Biochemist: The target is peptide deformylase from Alphaproteobacteria.

Target sequence: MSKLQMKLCGDLVLREKCAPITEITPEILSTMDEMIGMMRDQSGVGLAAPQVGMLQRFLVMMNPDTEQVFKMINPKIISRSADTSTMEEGCLSVLGPDNLPVYANVTRPASVVVEWTDENGAPQGAEMSGLPARIVQHETDHLDGILFIDYLTPVRREMVMRKVRKHKA

Starting minibinder: MSVLEKLAEALEKRLERGKPAVMFHHREGLFSAFIYRNGDKIKAFLKDYRTGKRHTYVFRIREDNRLELIEER

Structure prediction before any mutation:
């Protein structure tokens, strides 16, 4: 099993649309386990497949309140609340000085209903609010090549990108 | 000072300056943490790069903006 490497902002893989999964393979399952390890080792709460170079629709995330870990295959947000919430977001693929995620305020629906297939192939669904809703929206955007910086005004996006360009590997 | 003491001190300084964001990363020396605030509680998922160990801390925010450790794993 090869070691996964995090893809960083500027890598074109992060801008591609991921393909739906039609068969849950051992490779997908083992990759999700490696992603959970990677997420935990970098103090993250979510990680999507394109961040590790895979253009398939799967992600992992943790609910920070319960610490439950989710493996989501073909996740889809089927409903979004009308009310919104503004929170700072960062991404393990958008790094600035000191190798730290760059944070910026993003406004999103405050709650969502999400459906997905779990690692056993079973259909799942949940209504999420608060930070779990924020995380799942952030991670599902990655599957469509959308980064949180895409929600920023042009001025704020450039301020973030200046920090990103100062990142030293 | 321990990583716990450094983290708690940093979080108390943020509280003195105003209400911290709901979530953010904090890095200090050889540790990093994801910080999540829910009501009067702050949860920190910390990675200590010196030892390679992870820690989870839960603090309660007291009336004086001091932190009381209520859980450590």
């Amino acid at each position: 099993m090869s070691k996964l490497q995090m893809k960083l902002c500027g890598d074109l893989v992060l801008r591609e649309k991921c393909a739906p999964i039609t068969e849950i393979t051992p490779e997908i399952l083992s990759t999700m386990d490696e992603m959970i390890g990677m997420m935990r080792d970098q103090s993250g709460v979510g990680l999507a497949a394109p961040q590790v170079g895979m253009l398939q629709r799967f992600l992992v995330m943790m609910n920070p309140d319960t610490e439950q870990v989710f493996k989501m295959i073909n996740p889809k947000i089927i409903s979004r609340s009308a009310d919104t919430s503004t929170m700072e977001e960062g991404c393990l693929s958008v790094l600035g000085p000191d190798n730290l995620p760059v944070y910026a305020n993003v406004t999103r629906p405050a709650s969502v209903v999400v459906e997905w297939t779990d690692e056993n192939g079973a259909p799942q669904g949940a209504e999420m609010s608060g930070l779990p809703a924020r995380i799942v929206q952030h991670e599902t955007d990655h599957l469509d090549g959308i980064l949180f910086i895409d929600y920023l005004t042009p001025v704020r996006r450039e301020m973030v990108m200046r920090k990103v360009r100062k990142h030293k590997a | 000072m321990s990583v716990l003491e450094k983290l708690a001190e940093a979080l108390e300084k943020r509280l003195e300056r105003g209400k911290p964001a709901v979530m953010f990363h904090h890095r200090e020396g050889l540790f990093s943490a994801f910080i999540y605030r829910n009501g009067d509680k702050i949860k920190a998922f910390l990675k200590d790069y010196r030892t390679g160990k992870r820690h989870t801390y839960v603090f309660r925010i007291r009336e004086d903006n001091r932190l009381e450790l209520i859980e450590e794993r």

Structural biologist: Every structure and binding effect here is inferred by computation, not observed.

Biochemist: What does F34E/K43A do to the binder?

Structural biologist: The modelled interface deteriorates sharply, leaving no reliable pose. In the starting design, Phe34 rests against the target's Ser43 and Val45, while Lys43 pairs with its Glu67 and hydrogen-bonds to its Pro64 and Asp65 backbone. Burying a carboxylate and deleting that amine could each be costly.

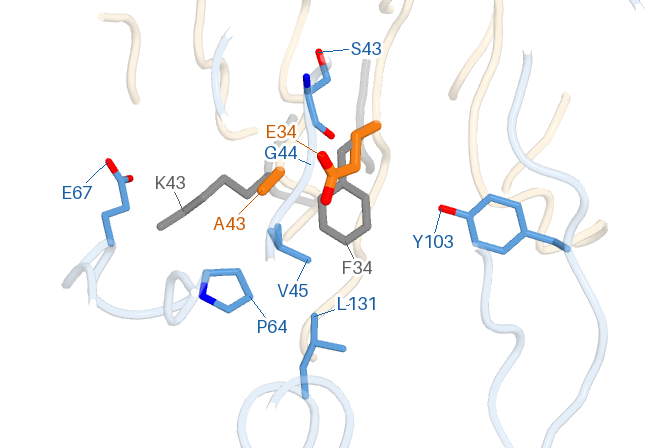
F34E/K43A overlaid on the earlier pose near target Ser43, Val45 and Glu67, with old side chains gray, new ones orange and target residues blue. Dashes in these pictures mark polar contacts in a single prediction; only those that persist from model to model count as bonds in the text.

Biochemist: And F34Y/N38G?

Structural biologist: It ranks far worse, with its placement uncertain. Asn38 only grazes the target's Asp65, but glycine could loosen that binder strand. Alternatively, tyrosine's hydroxyl may not fit beside the target's Val45.

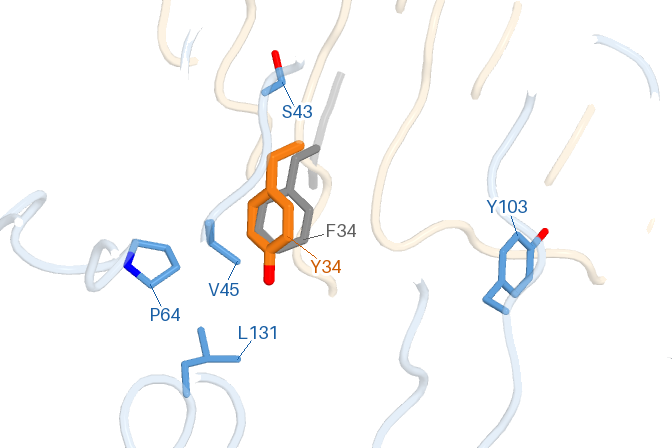
F34Y near target Ser43 and Val45.

Biochemist: How does K47I/R73K fare?

Structural biologist: It scores below the starting design and has no dependable pose. Lys47 and Arg73 form salt bridges with the target's Asp41 and Glu67, respectively. Isoleucine cannot pair with an acid, and lysine has less reach than arginine; either might matter.

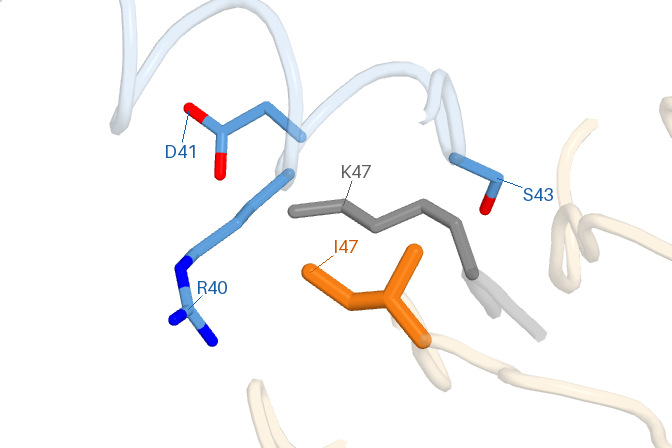
K47I near target Arg40, Asp41 and Ser43.

Biochemist: What about P20Q/N38K?

Structural biologist: A predicted gain, making this candidate the incumbent. Lys38 turns a glancing contact with the target's Asp65 into a salt bridge, and Gln20 meets its Met87, where proline had no steady partner. Both plausibly help, although the binder's Met23 also changes neighbours.

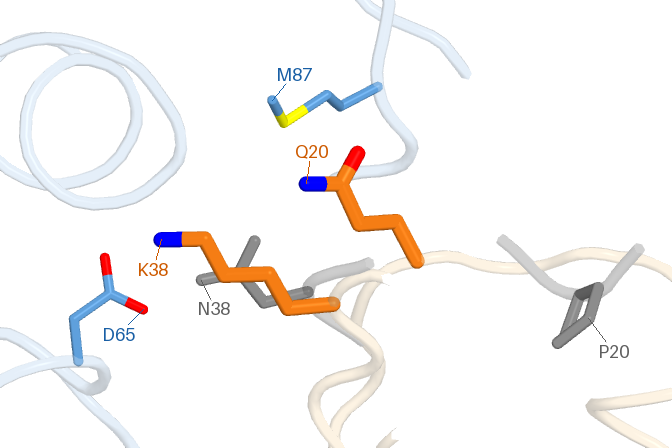
N38K and P20Q with target Asp65 and Met87.

Biochemist: What follows from K19L/K47G?

Structural biologist: The modelled interaction gets weaker. Leu19 loses a faint contact with the target's Glu88, and Gly47 gives up both packing and charge pairing with its Asp41. I suspect the latter matters more, since the earlier candidate lacking Lys47 also suffers.

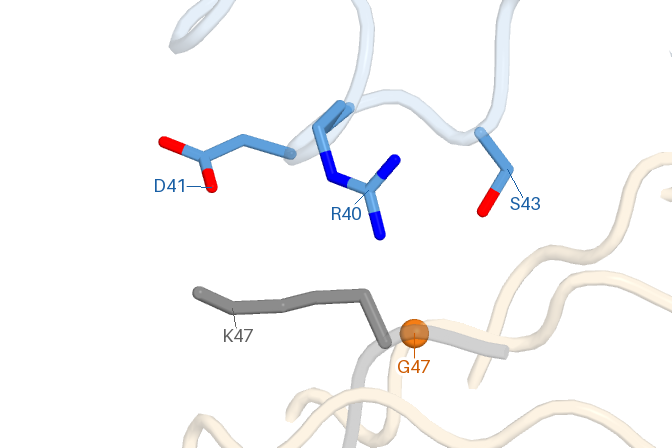
K47G near target Asp41 and Ser43.

Biochemist: And M23Q/F24M?

Structural biologist: It ranks about level, so the incumbent stays. Gln23 trades methionine's packing around the target's Leu92 and Pro101 for hydrogen bonds to its Gln42 and Ser43 backbone, keeping contact with its Tyr103. The exchange may be roughly even. Position 24 has little contact to lose.

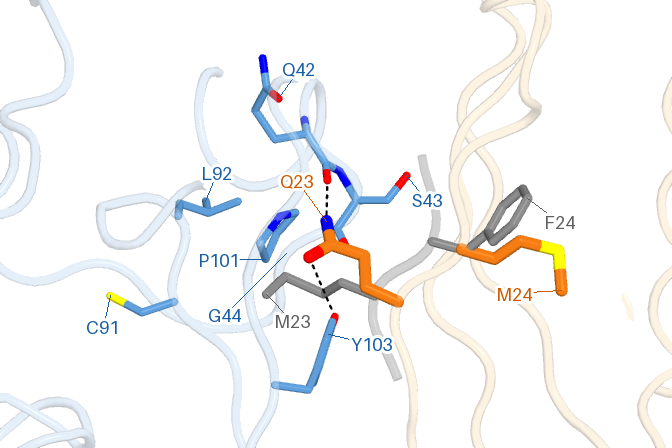
M23Q/F24M near target Gln42, Ser43, Leu92 and Tyr103.

Biochemist: Where does V22S/T56V land?

Structural biologist: Above the incumbent, which it replaces. Val22 leans on the target's Tyr103, whereas Ser22 hydrogen-bonds to its Glu88 through backbone and side chain. The binder's His25 also gains bonds to the target's Ser43 and Tyr103. Position 56 only brushes the target's Glu67 either way, so serine is the likelier contributor, though it isn't tested alone.

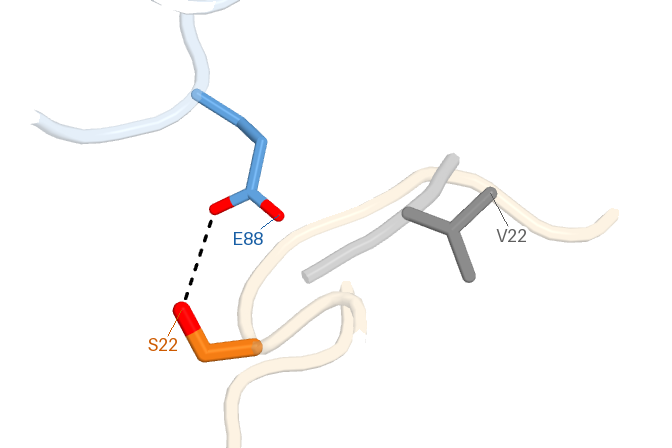
V22S beside target Glu88, with the old binder overlaid on the new pose.

Biochemist: What happens with F34H/K43V?

Structural biologist: A large predicted loss, without a trustworthy pose. Histidine is more polar than the phenylalanine covering the target's Val45, and valine cannot reproduce lysine's backbone hydrogen bonds or its bridge to the target's Glu67. The two effects can't be separated.

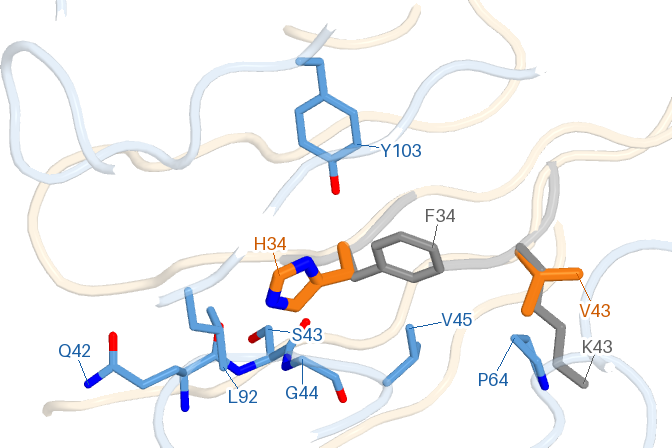
F34H/K43V overlaid on the earlier pose near target Ser43, Val45 and Pro64.

Biochemist: How about Y36R?

Structural biologist: It scores far below the incumbent and cannot be placed with confidence. Tyr36 lies against the target's Pro64 and Leu131, hydrogen-bonding to that proline's backbone and to the neighbouring Asp65. A flexible, charged arginine probably suits this partly hydrophobic surface poorly.

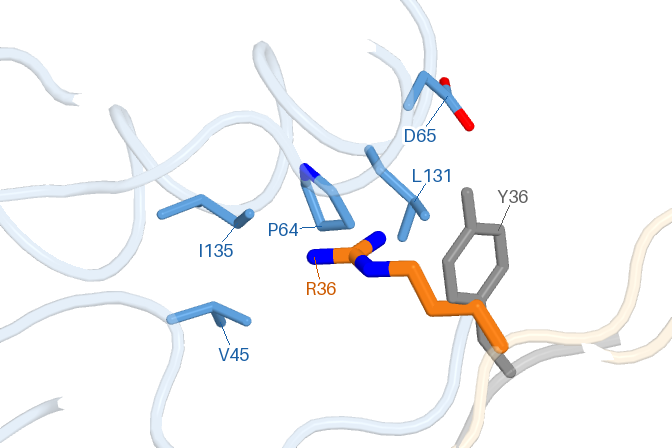
Y36R overlaid on the earlier pose near target Pro64, Asp65 and Leu131.

Biochemist: And F34Y/R73E?

Structural biologist: The candidate ranks far worse, and its pose is unresolved. Glu73 would put a negative charge where arginine pairs with the target's Glu67. Tyr34 again brings a hydroxyl to the patch around the target's Val45; its recurrence is suspicious, but it never comes alone.

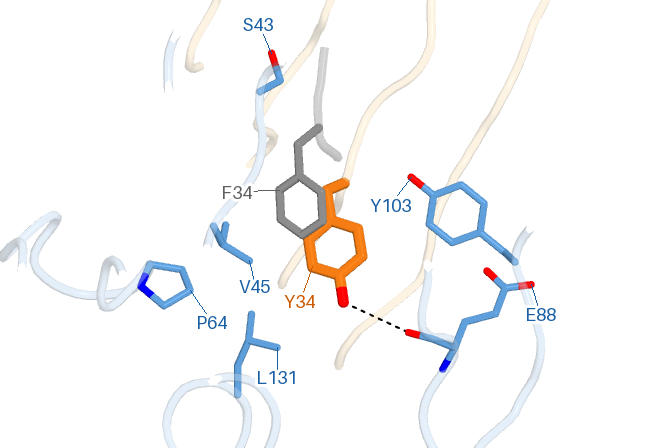
F34Y near target Ser43, Val45 and Pro64.

Biochemist: What does Y36F do?

Structural biologist: The modelled interaction gets much weaker. The ring still contacts the target's Pro64 and Leu131, but the hydrogen bonds to its Pro64 and Asp65 disappear. Together with the arginine result, that suggests this site needs a hydroxyl held in place by a ring.

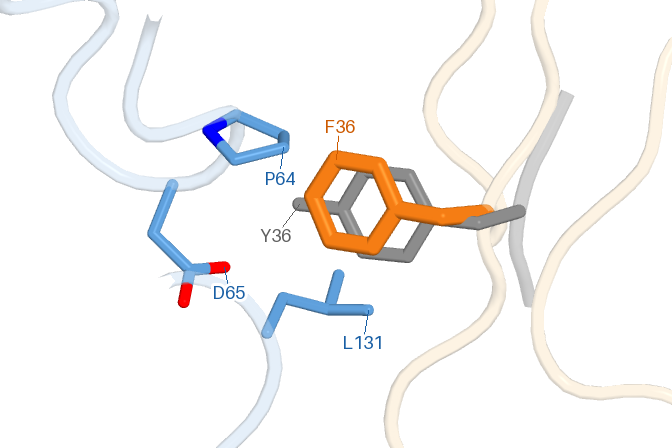
Y36F against target Pro64, Asp65 and Leu131.

Biochemist: What about S32V?

Structural biologist: The modelled interface improves, and this becomes the incumbent. Valine surrenders serine's side-chain hydrogen bond to the target's Ser43, keeps the backbone one and nestles against its Gln42. The binder's Arg27, Lys47 and Tyr49 gain hydrogen bonds too. Valine favors strands, so it may steady this region as well as filling space.

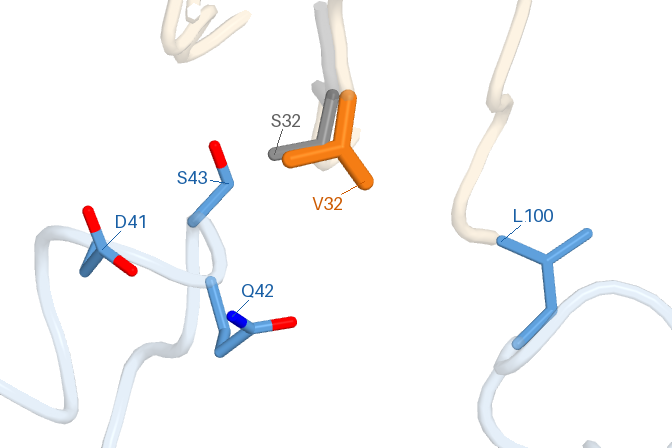
S32V beside target Gln42 and Ser43.

Biochemist: How does F24M/Y49L compare?

Structural biologist: It ranks far worse. Tyr49 hydrogen-bonds to the target's Asp41 backbone and Gln42; leucine makes no lasting contact, and the binder's Val32 and Lys47 lose contacts too. Position 24 remains peripheral, and F24M appears in an earlier neutral pair, so losing tyrosine is the likelier cause.

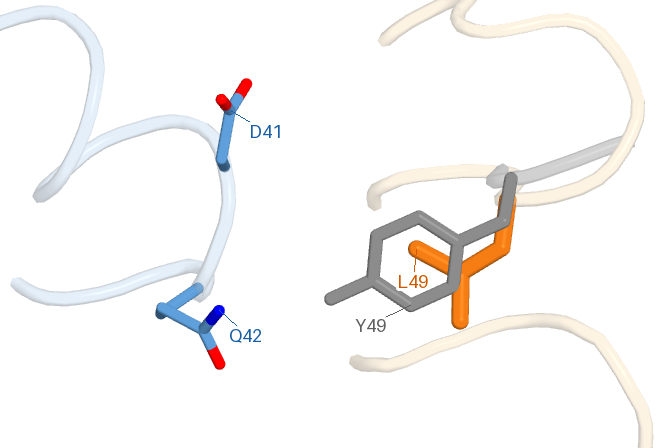
Y49L near target Asp41 and Gln42.

Biochemist: And Q20K/R27A?

Structural biologist: Essentially no predicted change, so neither replacement is kept. Position 20 skims the target's Glu88 either way. Ala27 still touches its Leu100 but loses arginine's hydrogen bonds to its Asp98 and Asn99 backbone, which therefore look dispensable.

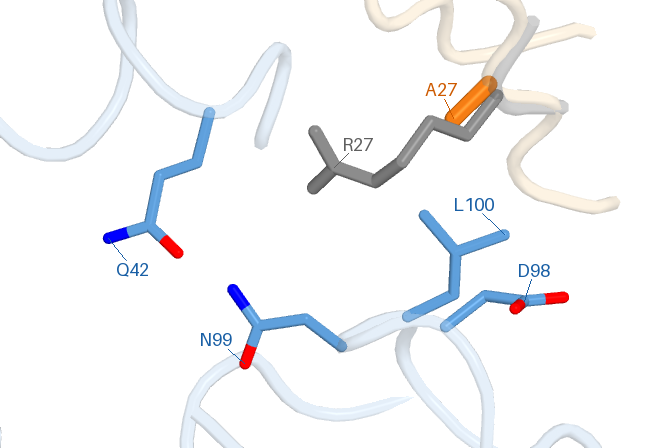
R27A near target Asp98, Asn99 and Leu100.

Biochemist: What comes of Y49L/R54Y?

Structural biologist: A predicted loss. Tyr54 keeps contact with the target's Arg40 while removing a like-charge pairing, which might help. But Leu49 again lacks tyrosine's hydrogen bonds, and the binder's Ser22 lets go of the target's Glu88. Any benefit from Tyr54 is hidden.

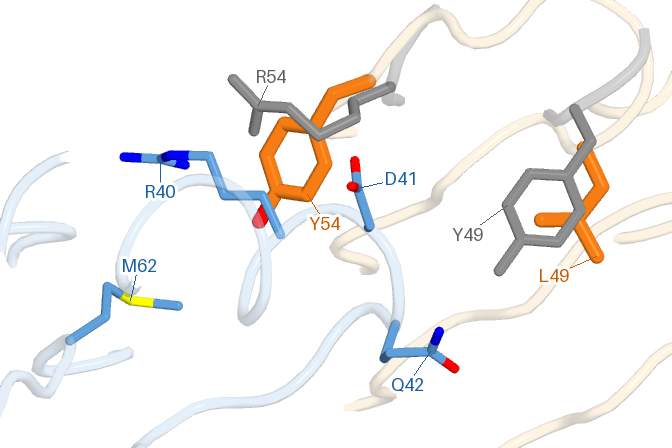
R54Y/Y49L near target Arg40, Asp41 and Gln42.

Biochemist: Which design is best overall?

Structural biologist: The one carrying P20Q/V22S/S32V/N38K/T56V. It ranks far better than the start, with a confidently predicted interface.

Final sequence: MSVLEKLAEALEKRLERGKQASMFHHREGLFVAFIYRKGDKIKAFLKDYRTGKRHVYVFRIREDNRLELIEER

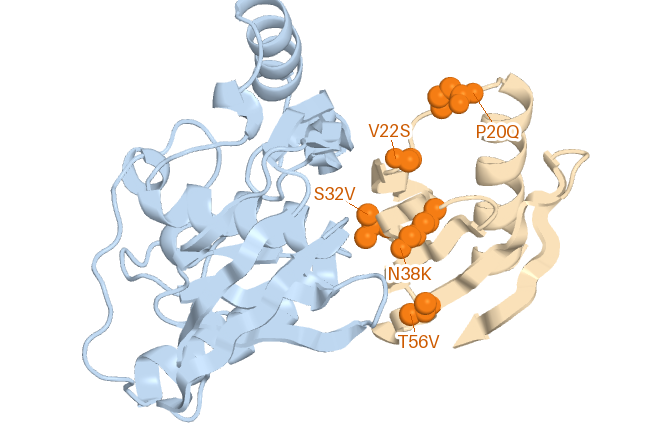
The final complex, with the target pale blue, the binder pale orange and changed side chains as orange spheres.

Biochemist: So what does this target want from a binder?

Structural biologist: The predictions favor a core of binder aromatics: Phe34 over the target's Ser43 and Val45, Phe45 by its Met62 and Pro64, and Tyr36 by its Leu131. Phe45 is never varied, and Tyr36's hydroxyl seems important even though its hydrogen bonds are absent from the final model.

Around these, they favor positive side chains facing the target's acids: Lys38 at Asp65, Lys47 at Asp41, and Lys43 and Arg73 at Glu67. The binder's Ser22, His25 and Tyr49 supply hydrogen bonds, and its compact, nonpolar Val32 fits against the target's Gln42. Binder positions 23 and 27 look more forgiving.

The changes to avoid are replacing Tyr36, making position 34 more polar, putting leucine at 49 and removing those positive charges. Only the Tyr36 warning rests on single replacements; the rest are inferred from pairs.